How can a protein grip a mostly helical surface where greasy valines and methionines lie among glycines, polar groups and positive charges? That is the problem this site on a DUF1858 domain-containing protein poses for a nanobody (VHH).

Target sequence: MKEVDLKKSVHDLTETYPELIGILKELGFLGVANGVMRNTVGRVTTIPQGAQKMGKDLGEVIKILEASGFQIKP

Starting nanobody: QLQLVESGGGLVQAGGSLRLSCTASGSPDYAGWFRQGPGKEREFVASIDVDLGSTYYVDSVKGRFTISRDNAKNTLYLQMNSLKSEDTAVYYCAAAHGWSNSPFDHWGKGTRVTVSS

Backbone model:
Amino acid sequence: MKEVDLKKSVHDLTETYPELIGILKELGFLGVANGVMRNTVGRVTTIPQGAQKMGKDLGEVIKILEASGFQIKP
Amino acid sequence: QLQLVESGGGLVQAGGSLRLSCTASGSPDYAGWFRQGPGKEREFVASIDVDLGSTYYVDSVKGRFTISRDNAKNTLYLQMNSLKSEDTAVYYCAAAHGWSNSPFDHWGKGTRVTVSS
Repeated sequence: MKEVDLKKSVHDLTETYPELIGILKELGFLGVANGVMRNTVGRVTTIPQGAQKMGKDLGEVIKILEASGFQIKP
Repeated sequence: QLQLVESGGGLVQAGGSLRLSCTASGSPDYAGWFRQGPGKEREFVASIDVDLGSTYYVDSVKGRFTISRDNAKNTLYLQMNSLKSEDTAVYYCAAAHGWSNSPFDHWGKGTRVTVSS
């Protein structure tokens, strides 16, 4: 079972599940495709925090992650 | 255009301490410190979410370096304790806005730190 813990950093999640890179990029996290961004900014942010900074609705982000086969751990 | 100016570099004895400052002309979403030692490539040191204060440090500086900020002054700090000769480098402050395609695309000119034994 694939699980996204929303308390984990973007860096840790994309290391565990590399397919999240493409999914998050489609959701507007364009810089997640850049390894430097994942290893620096990605280490100090979570998916909810990044969504908030970009003005993205977290509920929509969660729905897409679930549709992609992830269980969400709040 | 966002401007970043580092200061506080100098010569310090091994085991000593030094505090670097980075003054920004605005308020970026994320900031970080990088360094480039003699004959080496630039390497990442630490990052911070400027609004929330969350930080990350590479293993080689954990427990010795502390990144912080004073948002009222648009200033980022790097407190460096227990300095070693391998910390000798030009230290760069860098900033990023949101999660755009661009990596860190705003950089200071750097401040030199020399750790003597």

Every structure and outcome here is a computed view of the interface, not a laboratory measurement. Numbering runs sequentially along each chain, not by an antibody scheme. All swaps are in the binder, and each round starts from the working design, the best so far.

## Round 1

Problem: Were the binder to carry D51→W and W99→L, how would it fare against the target?

Solution: Likely worse than the start, which remains the working design. Binder W99 spreads its indole across a largely nonpolar patch including target F29, V32, M37, V41 and M54. Leucine keeps the backbone hydrogen bonds to target L30 and G31 but covers less of that patch. W51 forfeits a salt bridge to target K53, so either loss may matter.

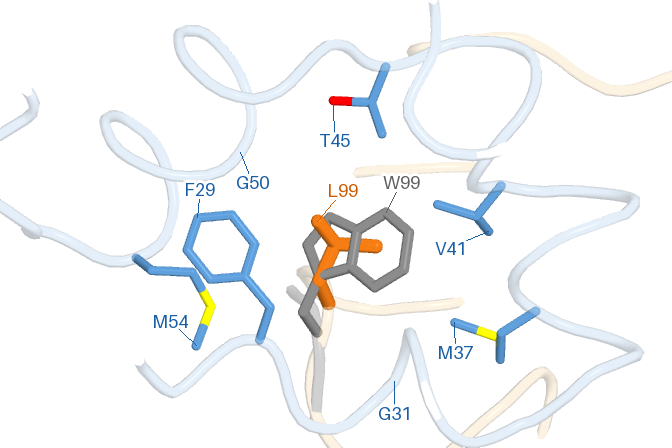
W99→L beside target F29, M37, V41 and M54, with the old side chain gray, the new one orange and target residues blue. The close-ups each come from a single predicted structure, whose polar contacts are dashed; some don't hold up in repeat predictions, and the text doesn't count them.

## Round 2

Problem: How do S47→L, Y56→E and F104→I change affinity?

Solution: They are predicted to lower it sharply and are dropped. L47 trades a hydrogen bond to the target T40 backbone for packing. E56, despite its complementary charge, loses tyrosine's hydrogen bond to target R43, and I104 lacks phenylalanine's close fit against target T40 and V41.

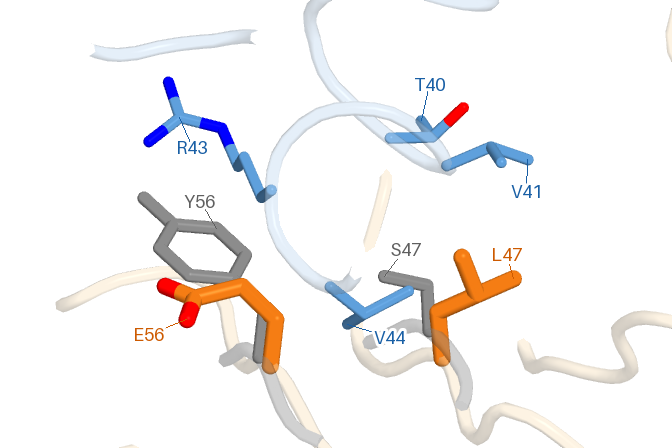
S47→L and Y56→E near target T40, V41, R43 and V44.

## Round 3

Problem: Are D29→E, Y30→L and T55→K likely to reinforce the interaction?

Solution: No, they likely undermine it severely and are discarded. The variant has no reliable placement, so its contacts are unknown. Removing the binder's Y30 ring from target V41, V44, T45 and K53 is one plausible cause.

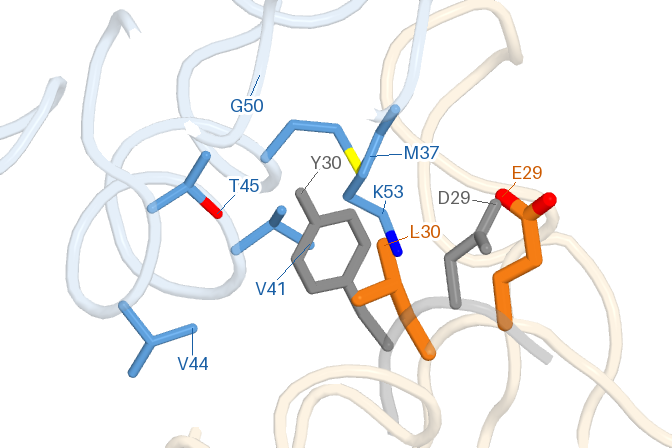
Y30→L and D29→E near target V41, V44, T45 and K53.

## Round 4

Problem: How would a binder carrying S47→H, D49→Y and W99→V fare?

Solution: Likely far worse, so the working design stands. No trustworthy bound arrangement emerges. The swaps remove a hydroxyl bonded to target T40, a charge paired with target K53 and the broad indole, and their effects cannot be separated.

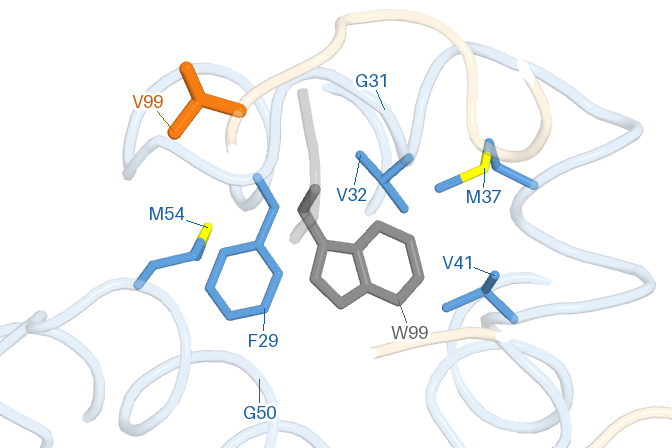
W99→V, laid onto the earlier design's pose, near target F29, M37, V41 and M54.

## Round 5

Problem: What do P28→A, N101→E and S102→K do to affinity?

Solution: They are predicted to leave it about unchanged and are not kept. Position 28 makes no lasting contact either way, E101 settles against target L30, and K102 loses a glancing touch on target M37. Little seems to depend on these side chains in this design.

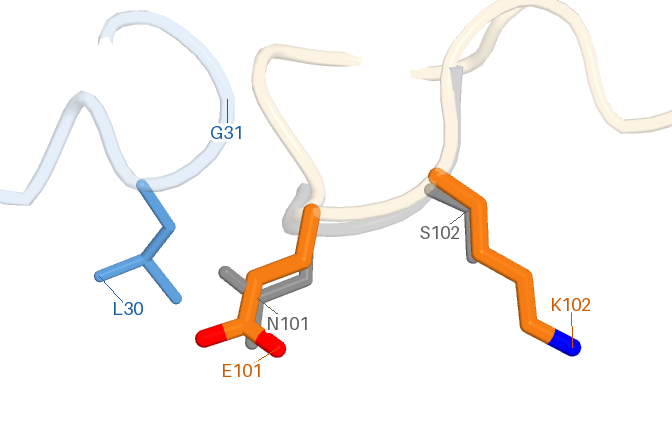
N101→E and S102→K near target L30 and G31.

## Round 6

Problem: Is the interaction likely to be reinforced by S47→T and A96→V?

Solution: Yes, it is predicted to strengthen, and both swaps enter the working design. T47 exchanges serine's hydrogen bond to target T40 for packing against target V44. V96 reaches target M37, where alanine only grazed target V41. Small branched side chains may fill these spaces more snugly.

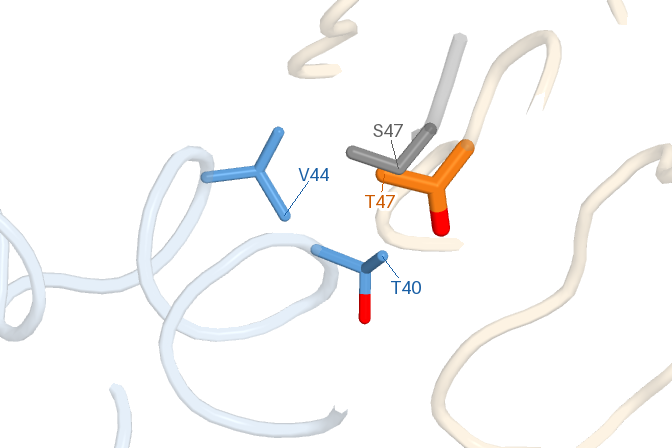
S47→T near target T40 and V44.

## Round 7

Problem: With S100→R, P103→G and F104→Y, how would the binder compare?

Solution: Likely better, and all three carry forward. R100 lies against target M54 and hydrogen-bonds to its backbone. Y104 keeps a ring on target V41, reaches V36 and M37, and hydrogen-bonds to target T40.

G103 surrenders proline's packing, but its flexibility may let the loop resettle, since the backbones of binder N101 and S102 gain hydrogen bonds to target G31 and N34, respectively. No swap can be credited alone.

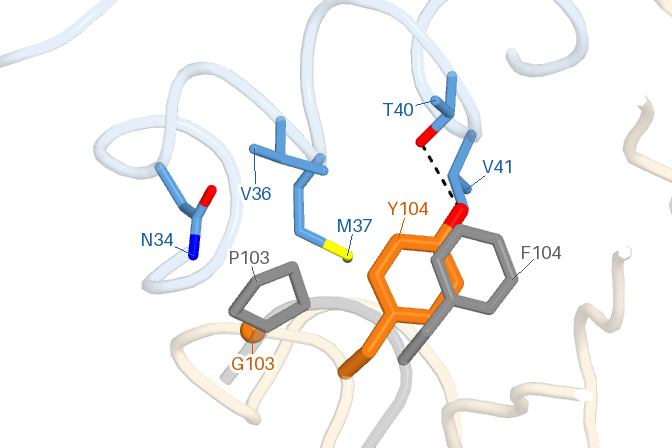
F104→Y and P103→G near target N34, V36, M37, T40 and V41.

## Round 8

Problem: How do D29→I, L52→Y and N101→H change affinity?

Solution: They lower predicted affinity and are set aside. Y52 hydrogen-bonds to target Q52, and the I29 backbone to target K53. However, H101 loses the backbone bond to target G31, and binder R100 stops packing against target M54. These losses may outweigh the gains.

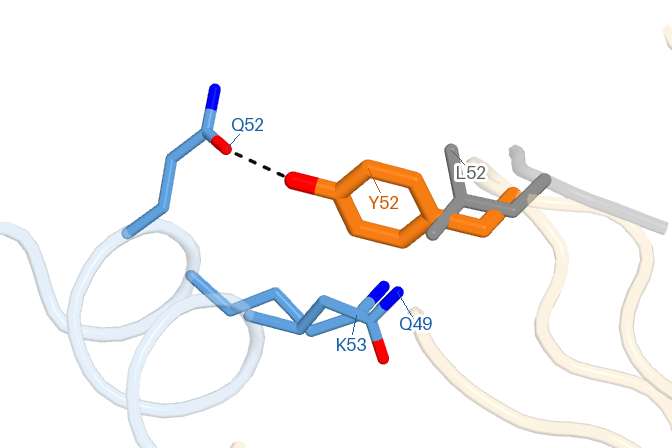
L52→Y near target Q49, Q52 and K53.

## Round 9

Problem: Are Y30→V and R100→K likely to reinforce the interaction?

Solution: No, they are expected to weaken it greatly, and neither stays. V30 retains target V41 but no longer reaches V44, T45 or K53. K100 preserves the charge without arginine's hydrogen bond to target M54. Binder D51 also loses its salt bridge.

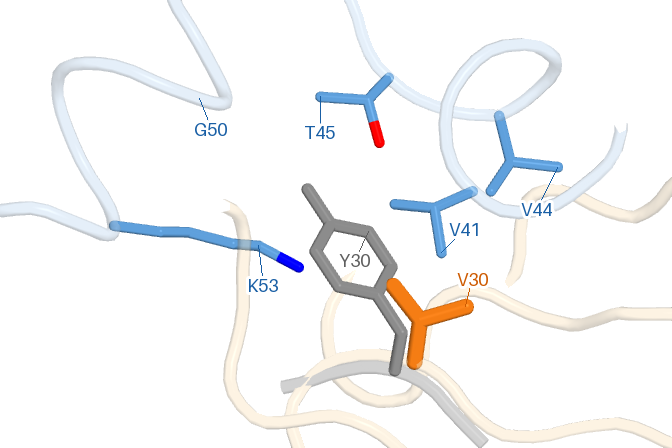
Y30→V near target V41, V44, T45 and K53.

## Round 10

Problem: Were the binder to carry T47→D, W99→F and R100→F, how would it fare?

Solution: Likely far worse, so nothing is adopted. The contacts explain this only partly, since F99 covers much the same patch and D47 gains a hydrogen bond to the target V41 backbone. Burying aspartate's charge may be costly, as may losing arginine's bond to target M54.

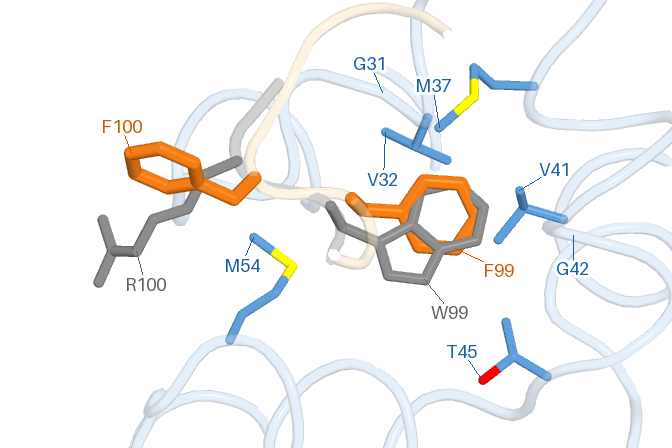
W99→F and R100→F near target V32, M37, V41 and M54.

## Round 11

Problem: What do S54→L, R100→L and Y104→Q do to affinity?

Solution: They are predicted to cut it steeply and are rejected. The variant cannot be placed with confidence. Leucine cannot offer arginine's side-chain hydrogen bonds, and glutamine lacks the ring that covered target V36, M37 and V41; either could contribute.

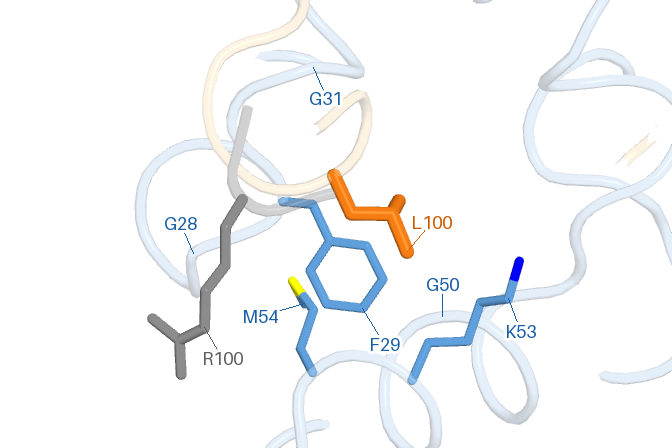
R100→L near target F29, K53 and M54.

## Round 12

Problem: Is the interaction likely to be reinforced by D49→N and R100→H?

Solution: No, it is likely left about as is, and the working design stands. N49 loses the salt bridge to target K53 but hydrogen-bonds to target V44 and Q49, while binder D29 pairs with that lysine. H100 still rests on target M54, without the hydrogen bond. Gains and losses appear to balance.

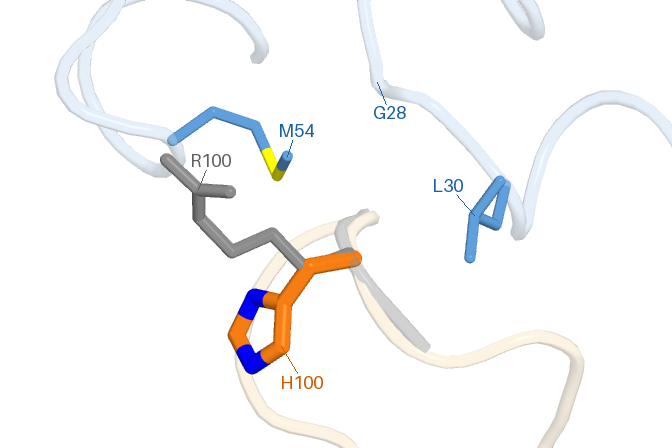
R100→H near target G28, L30 and M54.

## Round 13

Problem: How would a binder carrying H97→G and S102→K fare?

Solution: Likely better, and both swaps join the working design. K102 lays its long chain against target L30 and keeps the backbone bond to target N34. The same lysine found no steady partner in round 5, suggesting that the surrounding loop matters. Position 97 has no lasting contact, though glycine could act through loop shape; binder W99 gains a hydrogen bond to target T45.

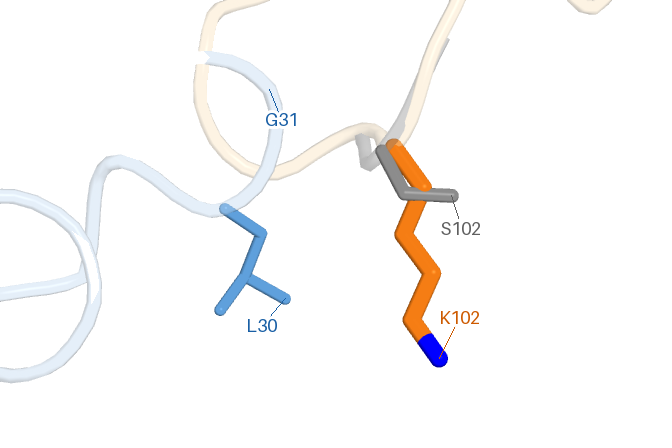
S102→K near target L30 and G31.

## Round 14

Problem: How do T47→L, R100→W and K102→D change affinity?

Solution: They are expected to lower it and are dropped. L47 shifts from target V44 to T40 and V41, perhaps crowding binder Y104, which leaves target V41. W100 lacks arginine's hydrogen bond to target M54. D102 keeps lysine's contacts despite the reversed charge.

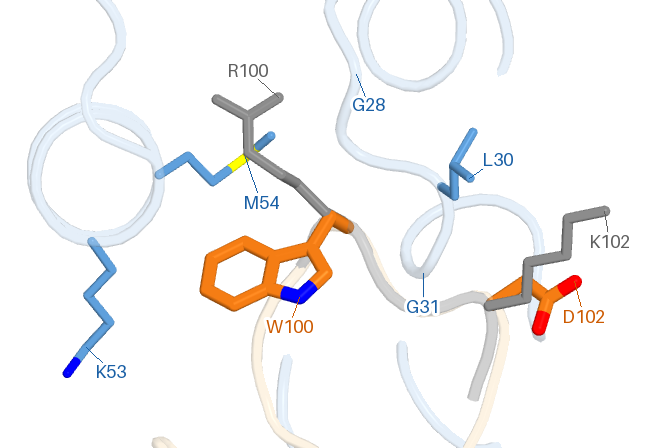
K102→D and R100→W near target L30, G31, K53 and M54.

## Round 15

Problem: Are Y30→V and N101→S likely to reinforce the interaction?

Solution: No, they are predicted to undermine it badly and are discarded. S101 preserves the backbone bond to target G31, whereas V30 holds only target V41, and binder W99 loses packing against target T45 and M54. Together with rounds 3 and 9, this suggests that Y30 is an anchor, although it is never swapped alone.

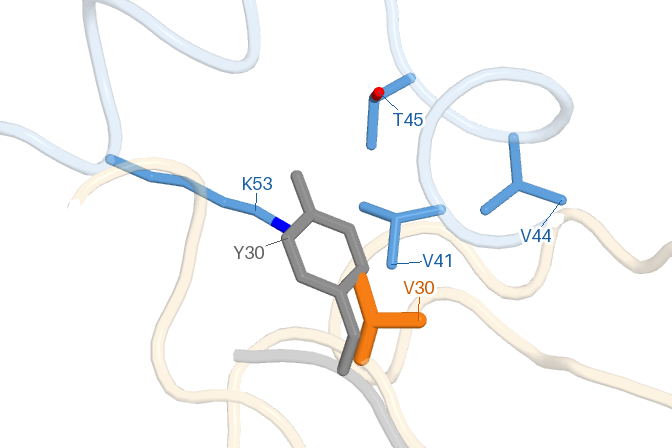
Y30→V beside target V41, V44, T45 and K53.

## Round 16

Problem: With D49→H and L52→Q, how would the binder compare?

Solution: Likely far worse, so neither is kept. H49 loses the salt bridge to target K53, and binder Q52 merely brushes target Q49. Binder D29 pairs with the lysine, as in round 12, but histidine makes none of asparagine's replacement hydrogen bonds, which may help explain the difference.

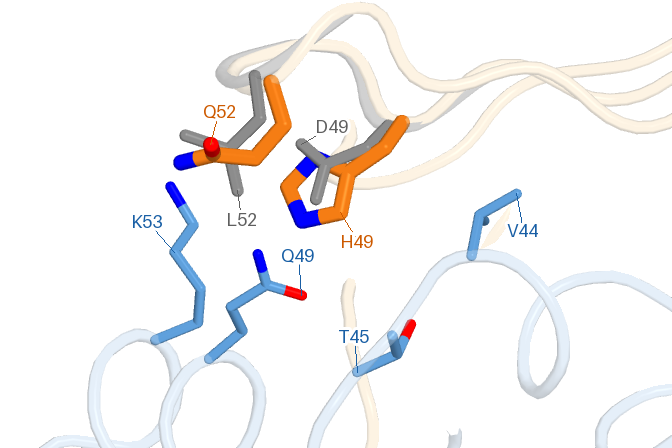
D49→H and L52→Q near target V44, T45, Q49 and K53.

## The resulting design

The best design comes from round 13 and is predicted to bind far better than the start. It carries S47→T, A96→V, H97→G, S100→R, S102→K, P103→G and F104→Y.

Final sequence: QLQLVESGGGLVQAGGSLRLSCTASGSPDYAGWFRQGPGKEREFVATIDVDLGSTYYVDSVKGRFTISRDNAKNTLYLQMNSLKSEDTAVYYCAAVGGWRNKGYDHWGKGTRVTVSS

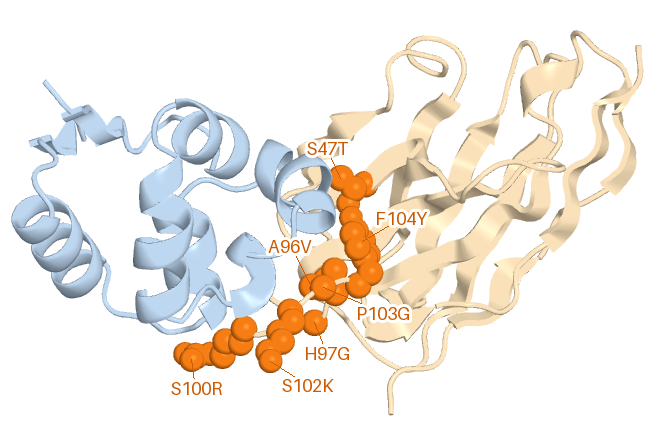
The final complex, with the target pale blue, the binder pale orange and side chains that differ from the start as orange spheres.

## What this target wants

The predictions favor large aromatics on the target's nonpolar surface: binder W99 across target F29, M37, V41 and M54, binder Y30 on target V41 and V44, and binder Y104 on target V36 and M37. Each also hydrogen-bonds to a target threonine.

Around them, the favored binder has small branched residues at 47 and 96, arginine at 100 to reach the target M54 backbone, and a glycine-containing loop whose backbone bonds to target L30, G31 and N34. Aspartates at 49 and 51 meet target K53, though asparagine at 49 appears tolerable.

Because swaps come in groups, lessons about single positions remain inferences. The predictions argue against shrinking the aromatic anchors, putting bulk or charge at 47, and giving up polar contacts without replacing them.